The target is a GNAT family acetyltransferase from Burkholderiaceae.

Target sequence: MIELEKLDVHHVLAVGAKLQAAQQLTVHAIDENYARMLIANKGVAWAVVEDGETIACGGIAEAWAQRAIAWSMITPRAFRYFRQLHRLVKRVLDESLWARIEIDVRADHVAGCRWADHLGFVVEGVRRKYTPDGADMILYARVK

Starting nanobody, numbered sequentially along the chain: EVQLVESGGGLVQAGGSLRLSCVASGIKLDDFATAWYRQPPGNERDWVATIPFGETGYADSVKGRFTVSRDNAKNTLYLQMNSLEPEDTATYYCWDDDREIWGQGTLVTVSS

Computed backbone of the complex, before any changes:
């Protein structure tokens, strides 16, 4: 059974450690400073907890009025609840008041791109050689 | 009626391989979470593997040895198990998150 909790620093660090162990680190180092930045963002954010274990984090951070950027950190263990995660994320996006929500997805992450499409995001461009490892990122936006 | 039916279990020597199948009927398997679990004798069911949108997720204890896949044309989820160890002995179950149903299970016994 999974539960949602208000995002806190320990959730971000726990997920970051699991992603590092799985060699799925993002553009940013997942340290305490990064975690505090995520907590401080205007918008919404949650941790997904299974029996006391944080398995995913996500949120939508307002960049400015009417524009926001969605983000997620999802461990492989969270995939066992993927339909529930999808329903939650879709509801949050549908109920949000931002006119424009953006995400970036690695172009070589086919599953992530397909999920973005199912959530109603549309491709707006390619950020070439965007990541530290030289990967392209696809800019998606969901516009109301 | 919605059913998940596992097959392919059996007795195998340590180091051996087995391929499990889970055939769905009454629903179409989709890109969302359909997963393999296992229940070792006298223990709780543990998650083994899942494949949402083709993205595989594995428990640490099986990573590198097990491979999950799905064949949409046959409406079947597979688990290829290589380098089997006695600790892999369990009843293996297919689970569908959307319908919250389990299959009947298929027993895998790995002897030393």
């Amino acid at each position: 059974m999974i539960e949602l909790e208000k995002l806190d620093v320990h959730h971000v660090l726990a997920v970051g450690a699991k992603l590092q162990a799985a060699q799925q680190l993002t553009v940013h180092a997942i340290d305490e400073n990064y975690a505090r930045m995520l907590i401080a963002n205007k918008g919404v954010a949650w941790a997904v907890v299974e029996d006391g274990e944080t398995i995913a984090c996500g949120g939508i951070a307002e960049a400015w009025a009417q524009r926001a950027i969605a983000w997620s950190m999802i461990t492989p263990r969270a995939f066992r609840y993927f339909r529930q995660l999808h329903r939650l994320v879709k509801r949050v996006l549908d109920e949000s008041l931002w006119a424009r929500i953006e995400i970036d997805v690695r172009a070589d992450h086919v599953a992530g791109c397909r999920w973005a499409d199912h959530l109603g995001f549309v491709v707006e461009g390619v950020r070439r050689k965007y990541t530290p490892d030289g990967a392209d990122m696809i800019l998606y936006a969901r516009v109301k | 009626e919605v059913q998940l039916v596992e097959s392919g279990g059996g007795l195998v020597q340590a180091g051996g391989s087995l391929r499990l199948s889970c055939v769905a009927s009454g629903i179409k398997l989709d890109d969302f979470a359909t997963a393999w679990y296992r229940q070792p004798p006298g223990n709780e069911r543990d998650w083994v593997a899942t494949i949402p949108f083709g993205e595989t997720g594995y428990a640490d204890s099986v990573k590198g040895r097990f491979t999950v896949s799905r064949d949409n044309a046959k409406n079947t989820l597979y688990l290829q198990m290589n380098s089997l160890e006695p600790e892999d002995t369990a009843t293996y179950y297919c689970w569908d998150d959307d319908r919250e149903i389990w299959g009947q299970g298929t027993l895998v016994t790995v002897s030393s």

All structures and binding outcomes described here are computed, not measured.

The first candidate carries E55->S and D98->E. In the starting binder, E55 of CDR2 rests against target F79 and A111 and hydrogen-bonds to H109, while D98 of CDR3 forms salt bridges with target R83 and R87. Against the starting design, the pair is predicted to leave binding about unchanged. S55 keeps only the F79 contact, and E98 pairs only with R83. Either the lost contacts are worth little or the two mutations offset each other. The starting design remains the parent, the best design so far and the base for the next candidate.

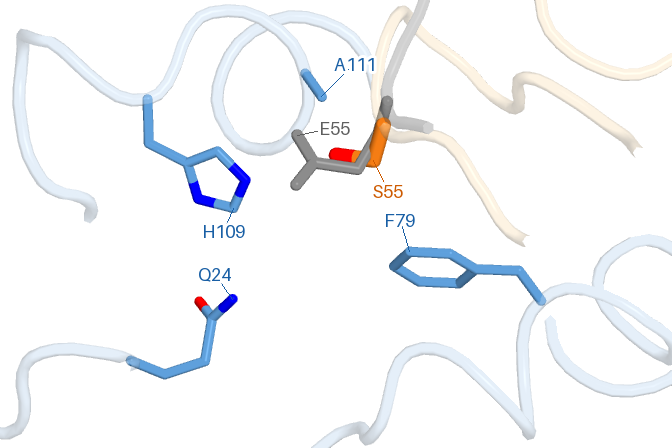
E55->S near target Q24, F79, H109 and A111, with the old side chain in gray, the new one in orange and target residues in blue. These views use one predicted model apiece and draw its polar contacts as dashes; the discussion ignores those that don't recur across predictions.

The next candidate combines F53->G with D98->E. F53, in CDR2, sits among target F82, A111, R114, W115 and H118, and D98 again starts out paired with R83 and R87. Our model suggests that these mutations hinder recognition of the target. The candidate cannot be placed reliably and is dropped. Since D98->E is tolerated in the first candidate, suspicion falls on the glycine, which strips a ring from a largely aromatic patch and may also loosen the loop.

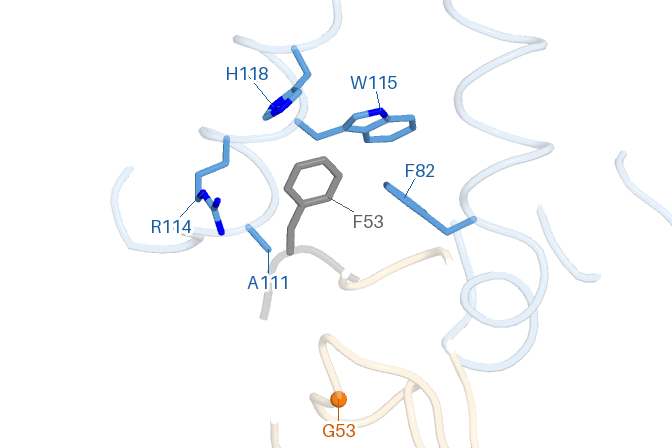
F53->G, laid onto the parent's pose, with target F82, A111, R114, W115 and H118.

E55->A now accompanies D98->E, replacing the glutamate that touches target F79, A111 and H109 and the aspartate that bridges to R83 and R87. Relative to the parent, the pair is likely highly beneficial for binding. A55 lies against F79, E98 only grazes R83, and the neighboring binder residue D97 gains a salt bridge to R83. This candidate differs from the first only in having alanine for serine at 55, so that choice matters. A methyl group probably suits the F79 ring better than a hydroxyl or carboxylate, which is costly to remove from water. The contribution of D98->E is not isolated. Both mutations enter the new parent.

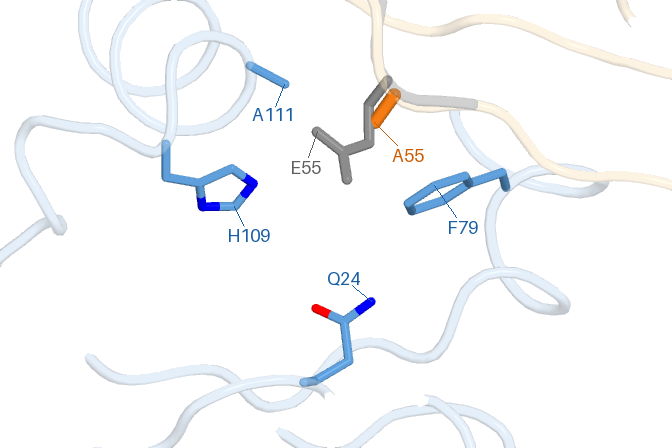
E55->A with target Q24, F79, H109 and A111.

F32->S and Y58->W come next. F32, in CDR1, nestles against target F82, R83 and H86, whereas Y58 of CDR2 has no lasting target contact. Against the parent, these mutations are predicted to make a much poorer binder. S32 loses hold of the target, W58 only brushes P76, and the salt bridge from binder D97 to R83 disappears. A new hydrogen bond from binder T50 to the target's F79 backbone does not compensate. Losing the hydrophobic bulk at 32 is the likelier cause, though the tryptophan may contribute. Neither mutation is kept.

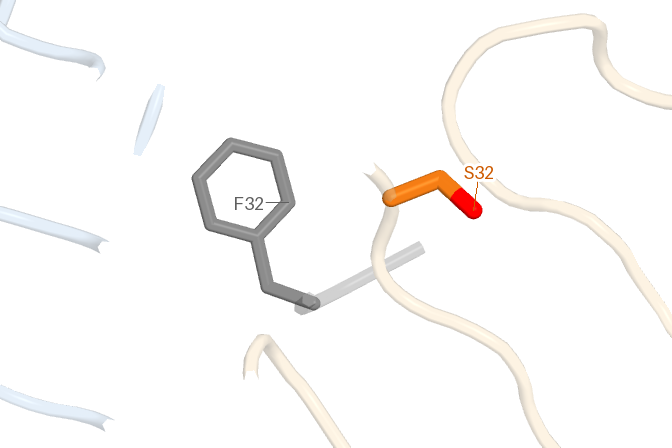
F32->S, with the old binder laid onto the new pose and no target residue close enough to draw.

The following candidate pairs P52->Y with the reversion E98->D. P52, in CDR2, fits against target F79 and F82, and E98 lightly touches R83. Our model suggests that the pair severely hinders recognition. No dependable binding mode emerges, and the parent stands. Aspartate at 98 is compatible with binding in the starting model, so the tyrosine is the stronger suspect: it may be too large for the space beside the two target rings, and it gives up proline's constraint on the backbone.

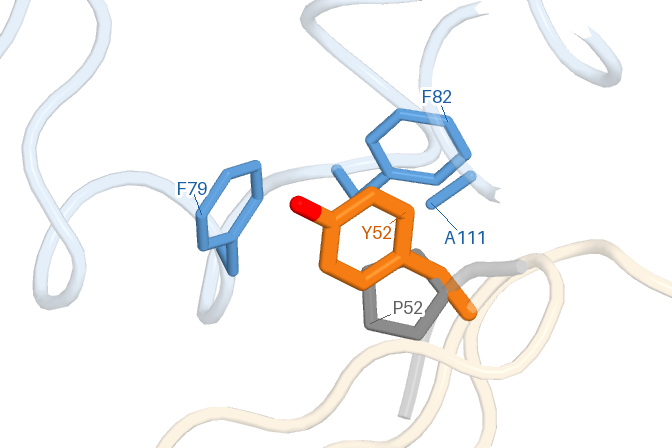
P52->Y with target F79, F82 and A111.

E98->L is tested alone, replacing a glutamate that only skims target R83. Relative to the parent, it is likely highly detrimental to binding. The model no longer settles on a bound arrangement, and the mutation is discarded. So light a contact hardly explains so large a loss. One possibility is that an acid here complements target R83 and R87 from a distance, while leucine puts a greasy group beside a charged surface.

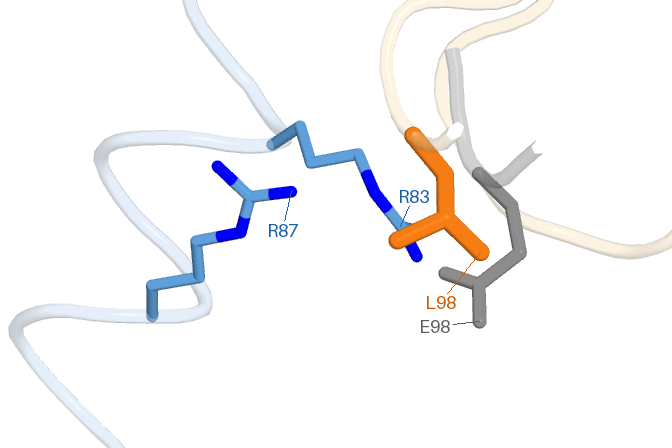
E98->L with target R83 and R87.

T50->P and P52->S both alter CDR2, where T50 makes glancing contact with target F79 and R80, and P52 leans on F79 and F82. Against the parent, the pair is predicted to give a far weaker binder. Its position on the target is uncertain, and it is set aside. Proline at 50 could distort the strand leading into the loop, while serine at 52 trades a rigid nonpolar ring for a flexible polar residue. Either could be responsible.

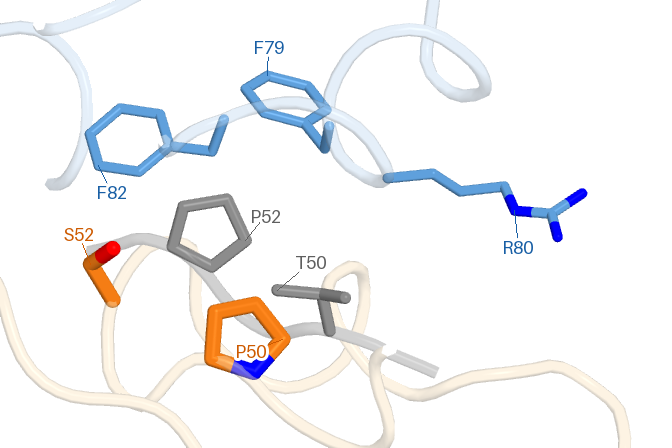
P52->S and T50->P with target F79, R80 and F82.

The next candidate carries D30->S and T50->S. D30 of CDR1 forms a salt bridge with target R83 in the starting design but has no persistent contact in the parent, and T50 just reaches F79 and R80. Our model suggests that these mutations enhance recognition. S30 stays clear of the target, S50 settles against F79, and binder R70 is no longer close to the like-charged target R114. Removing threonine's methyl may allow a closer fit, and easing the arginine repulsion may help, but neither mutation can be credited separately. Both pass into the new parent.

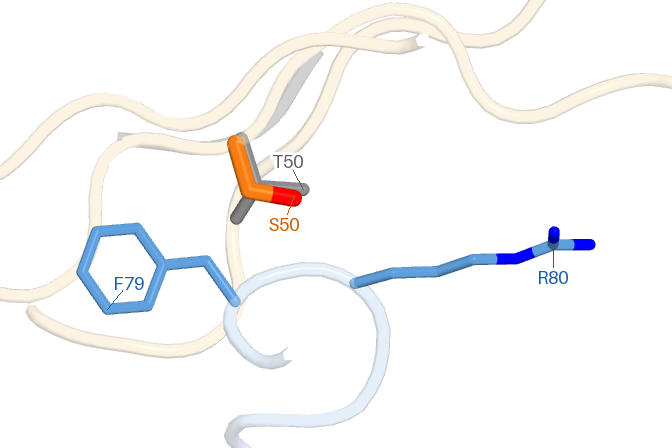
T50->S with target F79 and R80.

F32->Y and A55->I enlarge two contact residues: F32 lies against target F82, R83 and H86, and A55 against F79. Relative to the parent, the pair is likely very harmful to binding. The model finds no convincing complex, so neither is retained. Tyrosine's hydroxyl may lack room or a partner, and the branched isoleucine may crowd a spot where alanine fits.

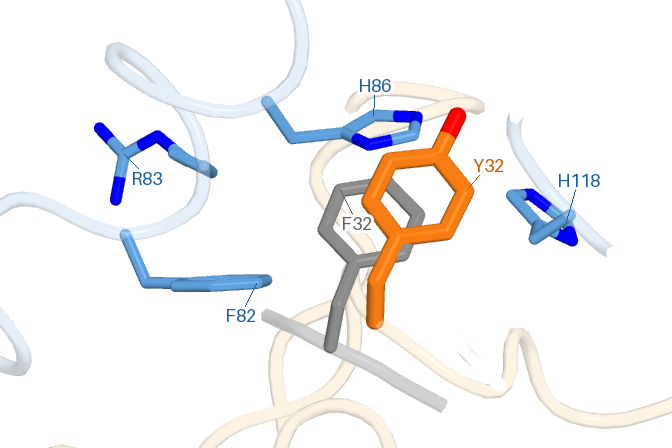
F32->Y with target F82, R83, H86 and H118.

G57->W is combined with E98->Q. G57, in CDR2, passes close to target P76 and F79, and E98 is in marginal contact with R83. Against the parent, these mutations are predicted to produce a much poorer binder. No trustworthy placement is found, and the parent is unchanged. Tryptophan plausibly collides with the target where glycine needs almost no space. Glutamine also removes the charge at 98, as leucine does, so there are two possible causes.

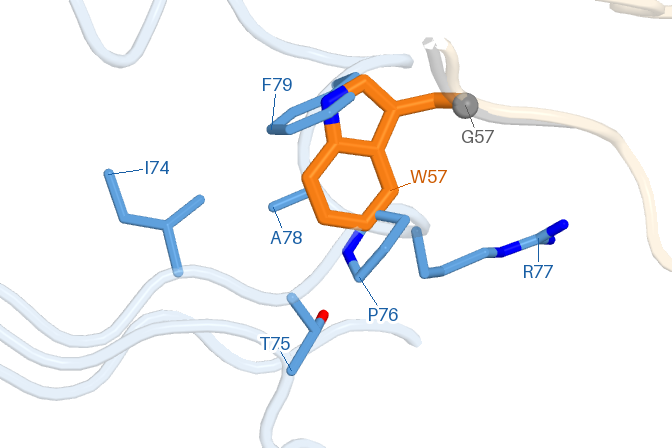
G57->W, laid onto the parent's pose, with target residues I74 through F79.

S50->K and G57->M follow. S50 sits against target F79, and G57 faintly touches P76 and F79. Our model suggests that the pair greatly impairs recognition. The binder has no well-defined position on the target, and the candidate is dropped. Both mutations put long side chains where small residues approach the target, and lysine also brings positive charge near target R80, so crowding and repulsion are both plausible.

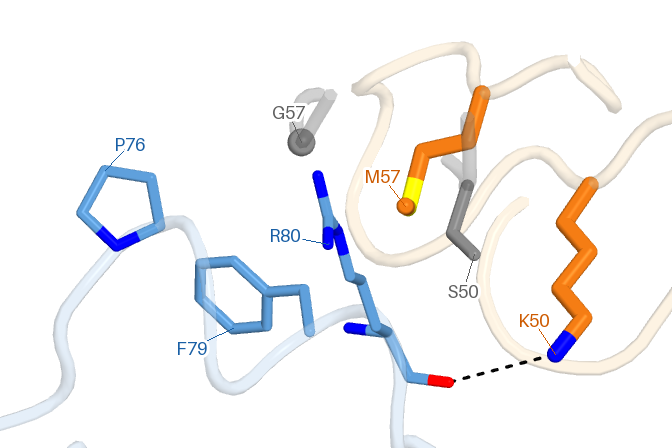
S50->K and G57->M with target P76, F79 and R80.

The next pair is G57->P and D97->S. G57 borders target P76 and F79, while D97 of CDR3 holds target R83 through a salt bridge, a backbone hydrogen bond and close packing. Relative to the parent, the pair is likely strongly detrimental to binding. The modelled complex becomes unreliable, and both mutations are left behind. Serine cannot replace the charge pairing, and proline restricts the backbone where glycine leaves it free. Their effects cannot be separated.

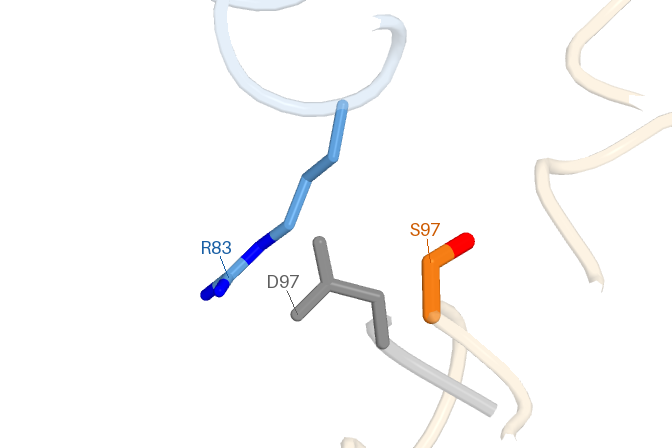
D97->S, laid onto the parent's pose, with target R83.

T34->M changes a CDR1 residue that has no steady contact with the target. Against the parent, it is predicted to make a better binder. M34 also stays off the target, so direct contacts do not explain the gain. This position usually points into a nanobody's core, where methionine may support the loop carrying binder F32. The mutation joins the parent.

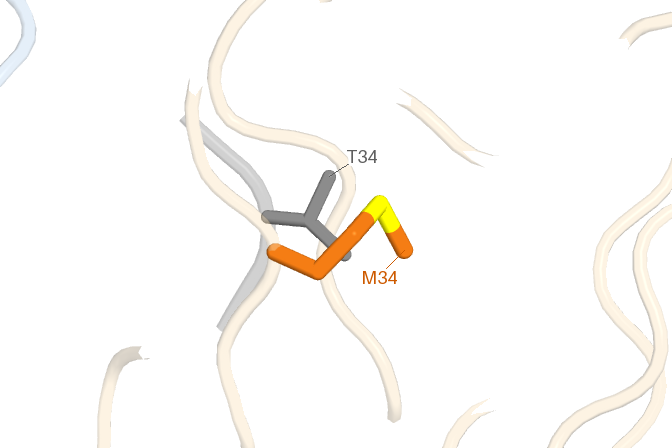
T34->M, with no target residue close enough to draw.

F32->M is tested alone. In the current parent, F32 contacts target F82, R83, H86 and H118. Our model suggests that the mutation has little effect on recognition. M32 keeps F82 and H86 but loses R83 and H118, and a hydrogen bond that the parent's S50 makes to the target's F79 backbone also goes. A sizeable nonpolar side chain appears sufficient here, even without a ring. With no clear gain, the parent keeps phenylalanine.

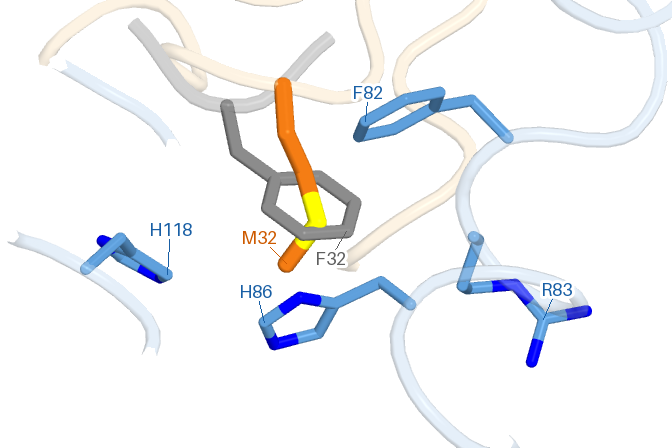
F32->M with target F82, R83, H86 and H118.

A55->H replaces the methyl group that rests on target F79. Relative to the parent, it is likely very unfavorable for binding. H55 touches both F79 and A111, but binder F32 loses target H118, and S50 loses its hydrogen bond to the F79 backbone. The larger, more polar ring probably nudges the binder out of its best fit, which agrees with alanine outperforming the other residues tried here. A55 stays.

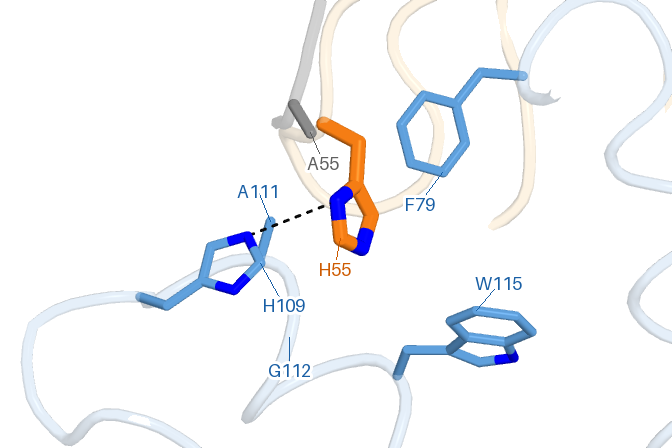
A55->H with target F79, H109, A111, G112 and W115.

P52->D is paired with T56->A in CDR2. P52 contacts target F79 and F82, while T56 only brushes P76 and F79. Against the parent, the pair is predicted to give a far poorer binder. The model cannot place it with confidence, and it is not kept. A carboxylate against two phenyl rings is the likelier problem, although P52 is never changed on its own in any candidate.

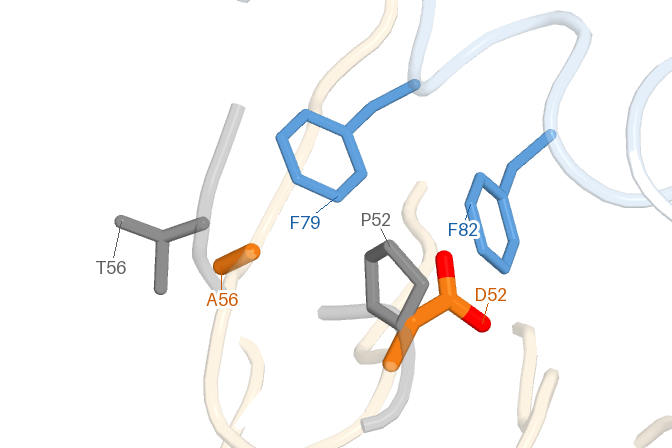
P52->D and T56->A with target F79 and F82.

The best design overall carries D30->S, T34->M, T50->S, E55->A and D98->E. It is predicted to bind far better than the starting nanobody, with a confidently modelled interface.

Final sequence: EVQLVESGGGLVQAGGSLRLSCVASGIKLSDFAMAWYRQPPGNERDWVASIPFGATGYADSVKGRFTVSRDNAKNTLYLQMNSLEPEDTATYYCWDDEREIWGQGTLVTVSS

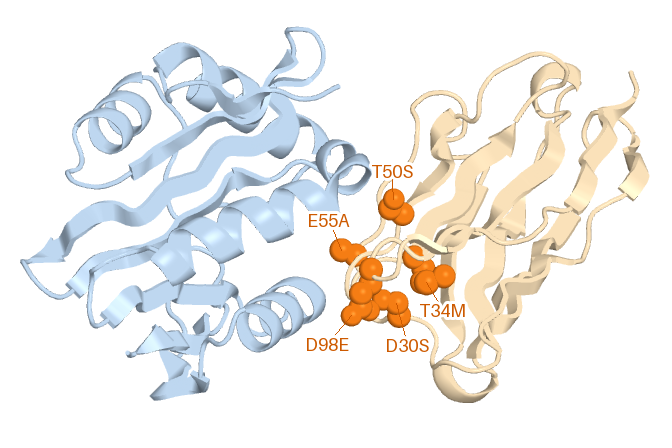
The final complex, with the target in pale blue, the binder in pale orange and the side chains that differ from the start as orange spheres.

The predictions favor a binder that covers the target's helical surface around F79 and F82 with nonpolar groups and meets R83 with acids. Binder F53 spans target F82, A111, R114, W115 and H118, and position 32 suits a large hydrophobic residue, phenylalanine or methionine, against F82 and H86. Binder A33 and P52 add to the cover on F82, and framework W47 lies against target R77 and R80. Around target F79, the favored binder residues are compact: serine at 50, which hydrogen-bonds to the target backbone, proline at 52, alanine at 55 and glycine at 57. Binder D97 and E100 form salt bridges with R83, and an acid at 98 appears worth keeping despite its light contact. Away from the interface, methionine is favored at 34.

The predictions argue against histidine or serine in place of A55 and against leucine at 98. Less certainly, because the evidence comes from paired mutations, they also disfavor shrinking F32 or F53 to very small residues, replacing P52, adding bulk at 50 or 57, and removing the charge at 97.